The starting design is a 112-residue nanobody (VHH) directed at the minor tail protein of Bernalvirus, or possibly one domain of it.

Target: MSLKTFKQDPTARLDYPVDWSAYLEPGDSIATATARTDTPGDGFTVEDPVALLEDTTIVWIATNNAALGTYTVSVHIVTVAGREDERSIKIQVTEQ

Starting design: EVQLVESGGGLVQAGGSLRLSCVASGINFRLSIFAWYRQPPGNERDWVATISQFSTDYADSVKGRFTVSRDNAKNTLYLQMNSLEPEDTATYYCWDWDSEIWGQGTLVTVSS

Predicted structure:
Amino acid sequence: MSLKTFKQDPTARLDYPVDWSAYLEPGDSIATATARTDTPGDGFTVEDPVALLEDTTIVWIATNNAALGTYTVSVHIVTVAGREDERSIKIQVTEQ
Amino acid sequence: EVQLVESGGGLVQAGGSLRLSCVASGINFRLSIFAWYRQPPGNERDWVATISQFSTDYADSVKGRFTVSRDNAKNTLYLQMNSLEPEDTATYYCWDWDSEIWGQGTLVTVSS
């Protein structure tokens, strides 16, 4: 699955949705979700906890003068039925 | 299929105001991230503003003058543009992050 890329200012805080509805079987739901950056850097924060809204995880990403460049953020879910999956997004920190 | 349709552009004098609309269909509007971009004549498309479910962000050139908002019941994204300057003349586009679909654009011309 190709990664979605979004541009974020080096001094911003935005919420990013990841829609899991196509993954979930009828009657299943998200039990837990966690997120991390696979591209660590000073000032780039993947906030805890990951918020859940229906079949969507919402990841808050704060940049505090983070270095310009592309960061990969991975979201991992465990469903009520015990299934697990992981999806990633790319955040391009750039001055806009 | 995802479709975005902008409207509300027109001719306005400097110092004036316009409100642009973007009606979206074929998406889960409430949970989507949208952005406004603009393309001045003869130039590249520039980012203007972003709106997610809980947050907004703006280009420095429009902060304090432009406000992005959404009406989830109407699947409509708005851009309120105040204190317009001739440099704001451009075709304005809405954009949906999830589908990566662009609208057709609406022309705003600001005369001095």

Numbering is sequential along each chain, not by an antibody scheme. All structures and binding changes here are computational predictions, not measurements.

The binder sits mainly on the target's strands. In CDR2, S52, Q53, F54 and S55 hydrogen bond to target D15, with F54 and S55 also resting on target W60. In CDR1, R30 forms a salt bridge with target E54, L31 meets target L53 and T56, and I33 covers target F6, Y16 and P17. Binder T50 and W97 also contact target F6, binder D98 pairs with target K4, and framework W47 lies against target Q96.

## Step 1: F54T

F54T is predicted to be unfavorable for binding relative to the starting design. The binder's F54 ring lies against target D15 and W60, and threonine is probably too small to cover them. The variant cannot be placed reliably, so its contacts are unknown.

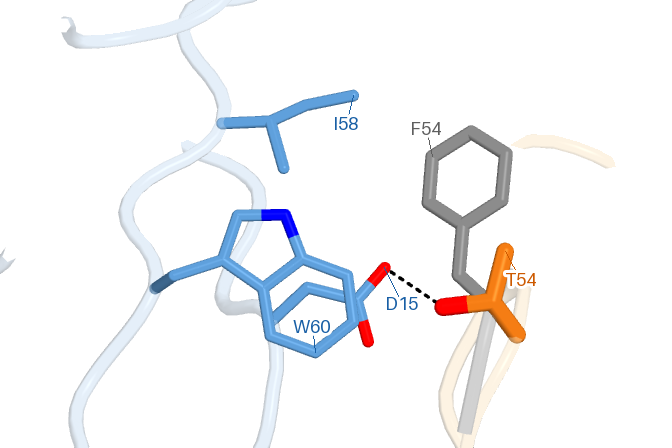
F54T near target D15, I58 and W60, with the old side chain gray, the new one orange and target residues blue. Only one of the repeated predictions is pictured each time, with dashes for its possible hydrogen bonds; the description keeps to bonds found in a majority of the models.

## Step 2: S52W, F54L

The S52W, F54L variant has weaker predicted binding than the current lead, still the starting design. No dependable pose emerges. Tryptophan replaces a small hydrogen-bond partner of target D15, while leucine removes the ring beside target W60. Either could be responsible.

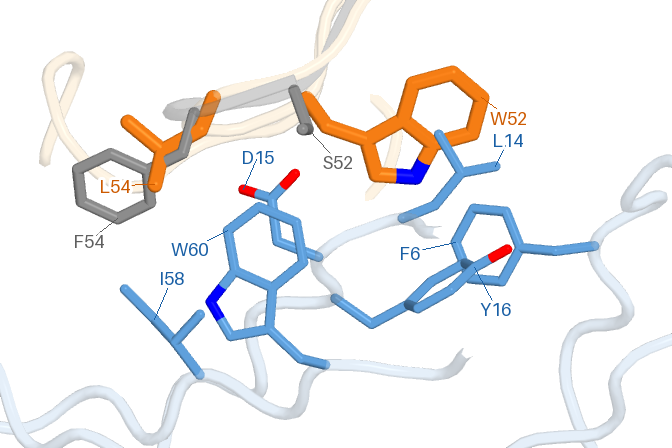
S52W and F54L near target F6, L14, D15, Y16, I58 and W60.

## Step 3: T50Y

The binder carrying T50Y is predicted to underperform the current lead. Binder T50 fits against target F6, where a much larger tyrosine may lack room, though the pose is too uncertain to confirm a clash.

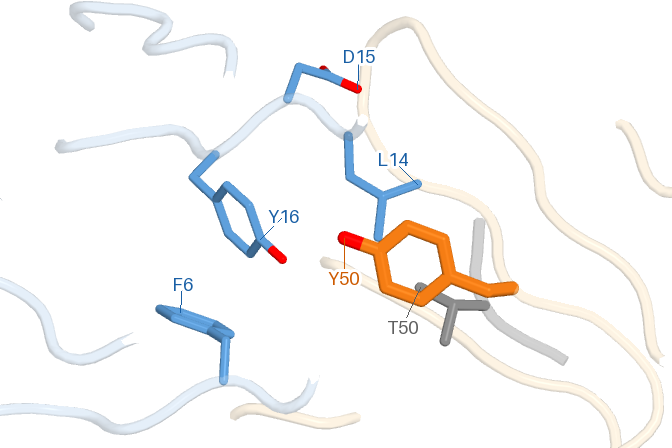
T50Y near target F6, L14, D15 and Y16.

## Step 4: I33T

With I33T, the modelled interaction is undermined. Binder I33 covers the nonpolar patch of target F6, Y16 and P17. Threonine, smaller and more polar, probably suits it less well, and the variant has no reliable placement.

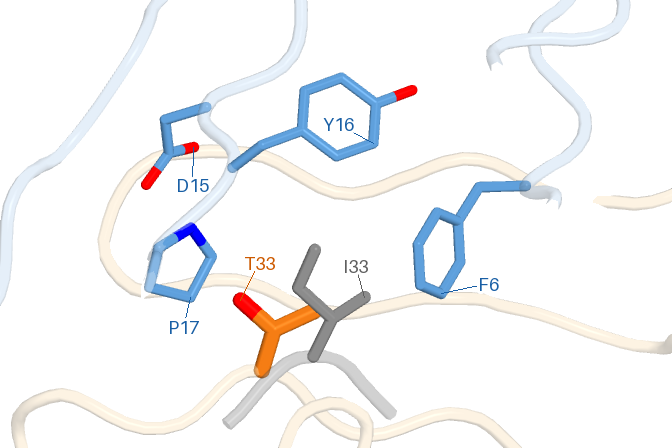
I33T near target F6, D15, Y16 and P17.

## Step 5: F34L, Q53M, F54Y

For F34L, Q53M and F54Y together, predicted binding improves. Binder M53 keeps the backbone hydrogen bond to target D15 and adds nonpolar contact with target I58. Y54 preserves the ring's contacts with target D15 and W60, while position 34 makes no lasting target contact before or after.

Elsewhere, binder S52 engages target D15 more fully, and binder D57 bonds to the backbone of target D9. No mutation can be credited alone, and all three pass into the new lead.

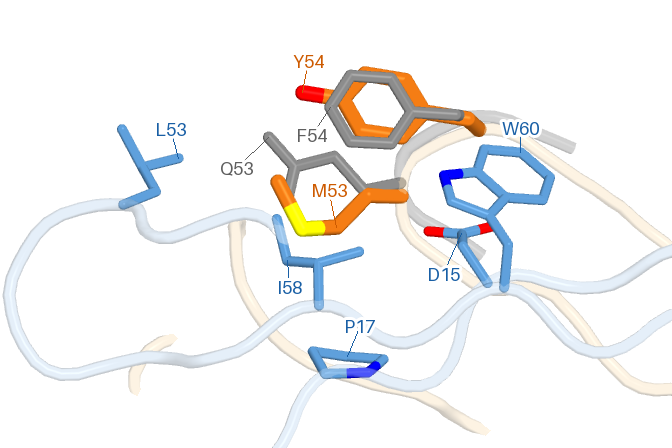
Q53M and F54Y near target D15, P17, L53, I58 and W60.

## Step 6: L31H, Y54D, D57E

When introduced into the current lead, L31H, Y54D and D57E greatly impair predicted binding, leaving no trustworthy pose. Histidine puts a polar ring by target L53, and aspartate trades the aromatic contact with target W60 for a negative charge beside target D15. Glutamate retains a like charge near target D9. Their separate effects are unknown.

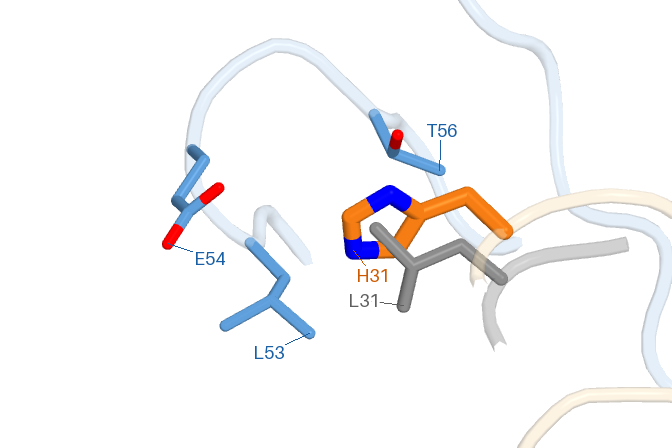
L31H near target L53, E54 and T56.

## Step 7: S52G, S55E, T56N

S52G, S55E and T56N together are predicted to be highly unfavorable. Binder T56 only grazes target L14, but both serines hydrogen bond to target D15. Losing their hydroxyls and bringing glutamate near that aspartate plausibly disrupts the site, although the variant's placement is unresolved.

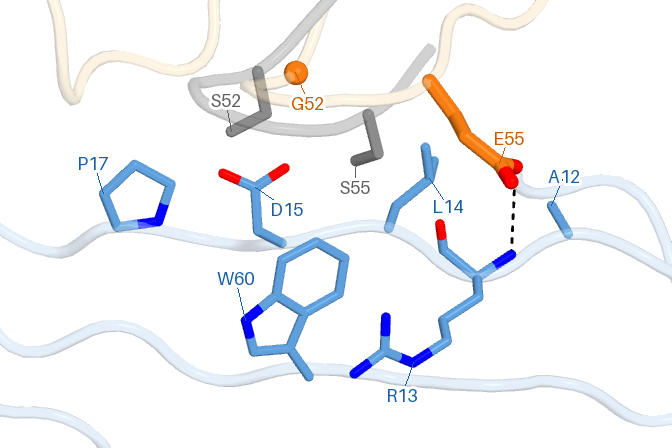
S52G and S55E near target A12, R13, L14, D15, P17 and W60.

## Step 8: I33N

The I33N variant is predicted to bind far more weakly than the current lead, and it settles into no clear pose. As with threonine, the likely problem is a polar side chain facing target F6, Y16 and P17.

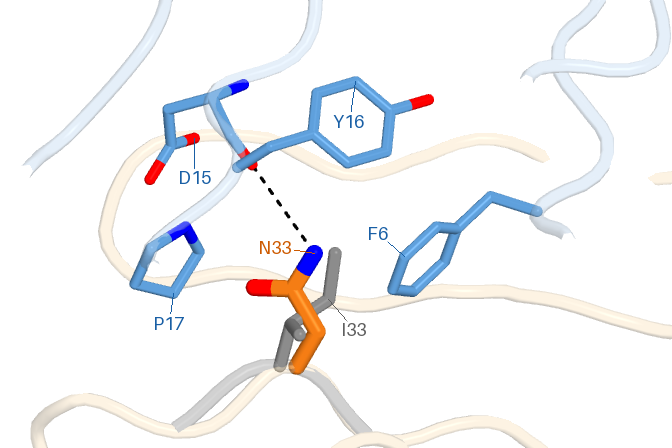
I33N near target F6, D15, Y16 and P17.

## Step 9: I33M

Carrying I33M, the binder far outperforms the current lead in predicted binding. Methionine keeps target Y16 and P17 and, in this model, exchanges target F6 for L14. Binder W97 gains contact with target P17 and a hydrogen bond to its backbone. Binder D57 leaves target D9 and L14, giving up a hydrogen bond but also a like-charge pairing.

A flexible, unbranched nonpolar chain seems to fit this patch better than isoleucine. This variant becomes the lead.

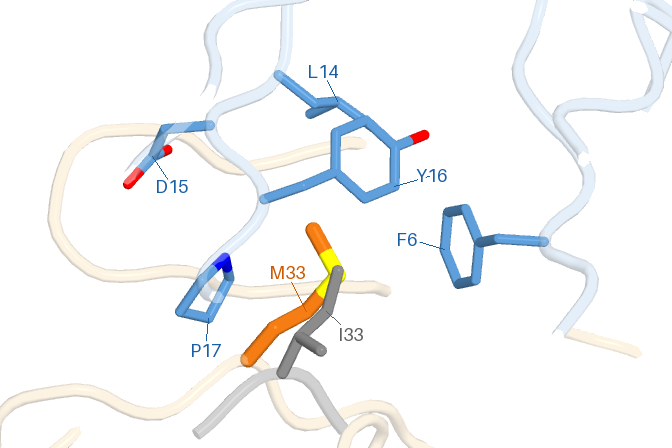
I33M near target F6, L14, D15, Y16 and P17.

## Step 10: R30K, D98N

R30K and D98N reinforce the modelled interaction. Binder K30 preserves the salt bridge to target E54. Binder D98 had a salt bridge to target K4 but sat near the like-charged target D19. Neutral N98 gives up both, keeps its backbone bond to K4, and hydrogen bonds to the backbone of target P17 and D19.

Binder W97 trades its bond to target P17 for one to K4 and reaches target V18. Relief of repulsion may help, but neither mutation is tested alone. Both are carried forward.

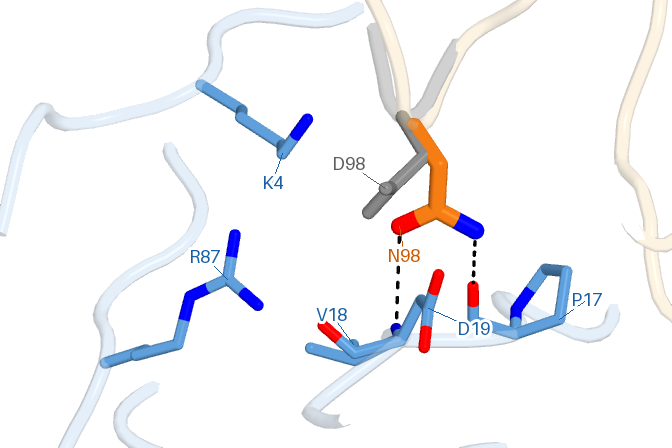
D98N near target K4, P17, V18, D19 and R87.

## Step 11: N28S, S55G, S99G

With N28S, S55G and S99G, predicted binding is much worse. Binder S28 lacks asparagine's hydrogen bond to target E54, and the K30 salt bridge also goes. G55 only brushes target L14 and D15, losing serine's hydrogen bonds and its contact with target W60. Binder S99 had little contact to lose. Weakening both the D15 and E54 sites probably outweighs the contacts gained elsewhere.

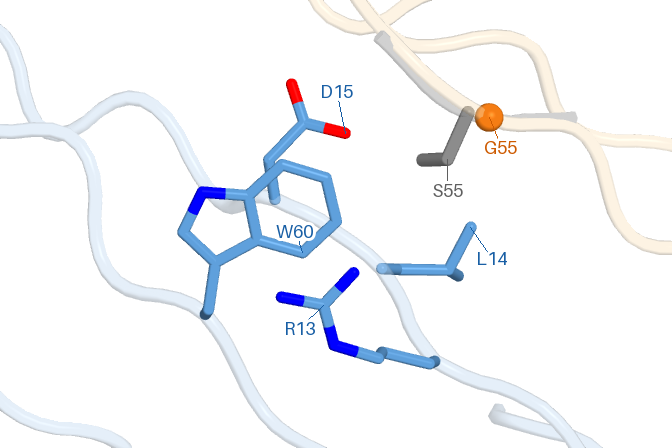
S55G near target R13, L14, D15 and W60.

## Step 12: S52K

Introduced alone, S52K severely impairs predicted binding, and no credible pose is found. Lysine might seem a natural partner for target D15, but binder S52 bonds closely to both its side chain and backbone. The position appears to need a short hydrogen-bonding group more than an opposite charge.

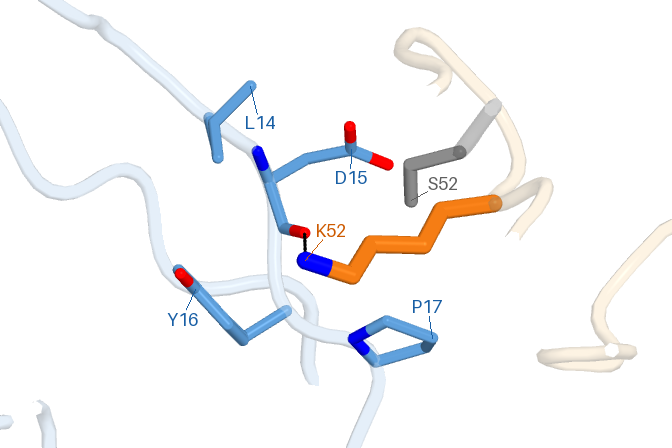
S52K near target L14, D15, Y16 and P17.

## Step 13: L31Q

L31Q is unfavorable for predicted binding. Glutamine still meets target L53 and replaces leucine's packing against target E54 and T56 with hydrogen bonds. However, binder N28 and K30 lose their links to E54, and binder W97 its bond to target K4. The new bonds apparently do not repay these losses.

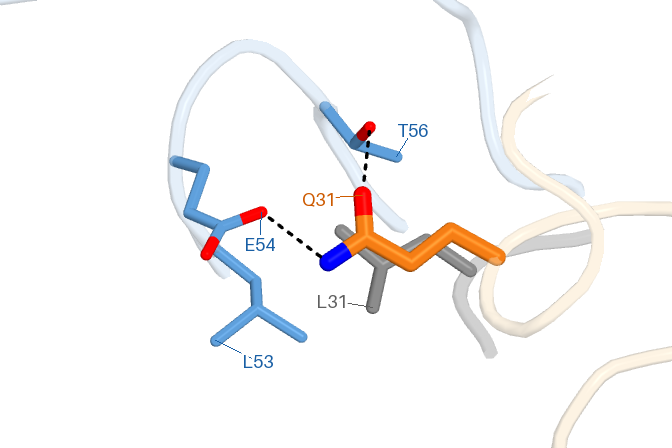
L31Q near target L53, E54 and T56.

## Step 14: A59E, E100D

The A59E, E100D variant has predicted binding on par with the current lead, which stays. Binder position 59 skims target Q96 either way. D100 makes fuller contact with target K4, but binder W97 and N98 lose their backbone bonds to it, so gains and losses may cancel.

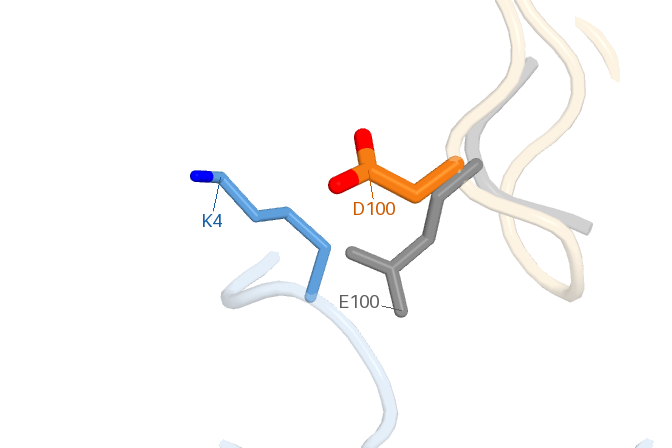
E100D near target K4.

## Step 15: S52H, S55R, N98V

The binder with S52H, S55R and N98V falls far short of the current lead in predicted binding and cannot be positioned with confidence. Bulky residues replace both serines at target D15, and valine cannot make asparagine's side-chain bonds to target P17 and D19. Any of these could contribute.

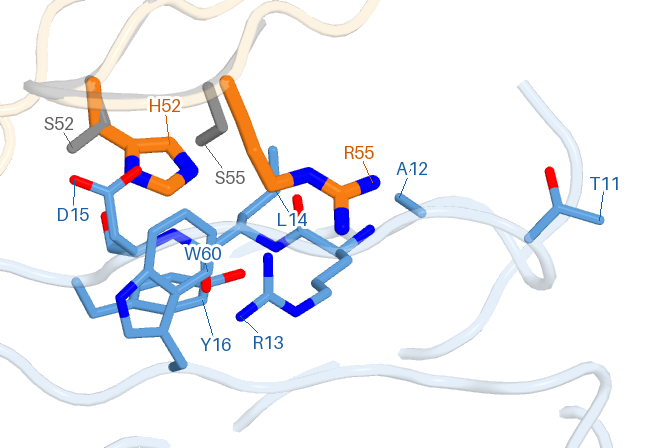
S52H and S55R, laid onto the earlier design's pose, near target T11, A12, R13, L14, D15, Y16 and W60.

## Step 16: L31T, T56V

L31T and T56V undermine the predicted interaction. Binder T31 retains target T56 but no longer reaches target L53 or E54, and hydrogen bonds from binder N28 and W97 disappear. Binder V56, like the threonine it replaces, scarcely meets target L14. The shorter side chain at 31 is the likelier cause, though it is not isolated.

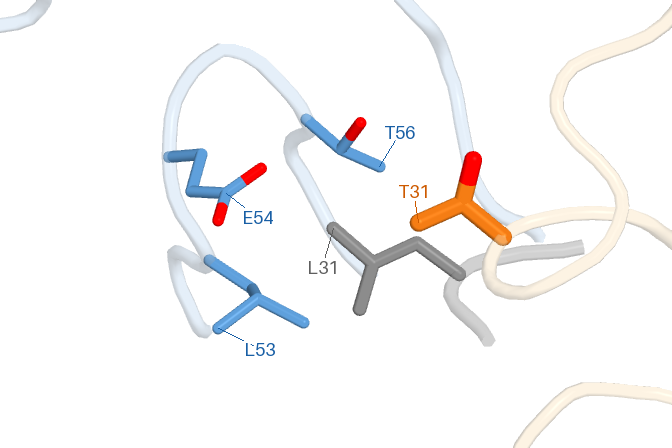
L31T near target L53, E54 and T56.

## Step 17: E100N

With E100N, predicted binding holds steady, and the lead is unchanged. Asparagine rests against target K4, which glutamate only grazed. The negative charge at binder position 100 therefore seems dispensable.

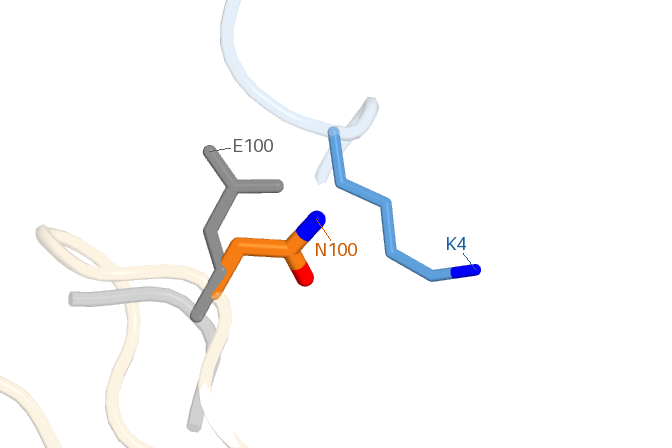
E100N near target K4.

## Step 18: S32F, A59L

Added to the current lead, S32F and A59L sharply impair predicted binding. Binder F32, like serine, hardly contacts target P17, and L59 loses a marginal contact with target Q96. These local changes explain little. Binder N28 and K30 lose their links to target E54, and binder M33 leaves target L14, suggesting that CDR1 shifts.

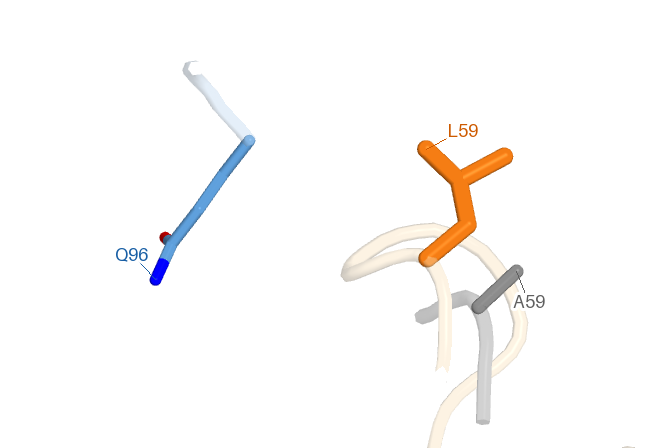
A59L near target Q96.

## The final design

The best design is the lead from step 10, carrying R30K, I33M, F34L, Q53M, F54Y and D98N. It has a confidently modelled interface and is predicted to bind far better than the starting design.

Final design: EVQLVESGGGLVQAGGSLRLSCVASGINFKLSMLAWYRQPPGNERDWVATISMYSTDYADSVKGRFTVSRDNAKNTLYLQMNSLEPEDTATYYCWDWNSEIWGQGTLVTVSS

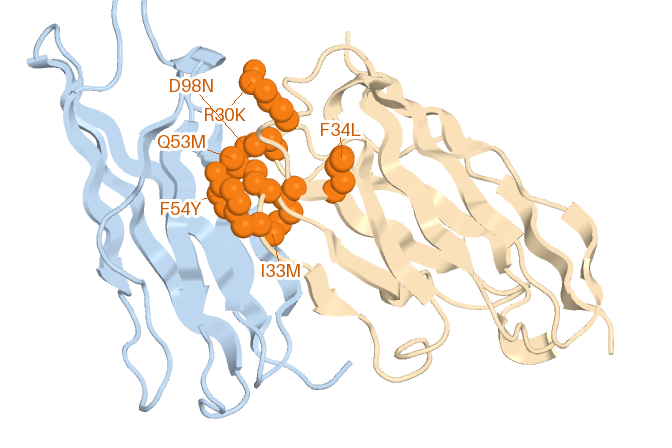
The final complex, with the target pale blue, the binder pale orange and side chains that differ from the start as orange spheres.

## What the target wants

The predictions favor nonpolar coverage of target F6, L14, Y16 and P17, all contacted by binder M33 in the final design. I33M is the only gain traced to a single mutation, while threonine and asparagine there fare worse than isoleucine. Binder W97 extends this coverage to target V18 and I89, and binder position 50 does better with threonine than tyrosine.

At target D15, the predictions favor small hydroxyl side chains at binder positions 52 and 55, with an aromatic ring at 54 against target W60. Methionine at 53 adds contact with target I58. Every variant replacing either serine or removing the ring loses ground, though most carry other mutations too.

Near target L53, E54 and T56, the preferred arrangement is binder L31, with N28 and a positive residue at 30 holding E54. Between target K4 and D19, neutral N98 fits the best design, while binder position 100 tolerates change. The changes to avoid are polar residues at binder positions 31 and 33, bulk at 50, and glycine, bulk or charge in place of the serines at target D15.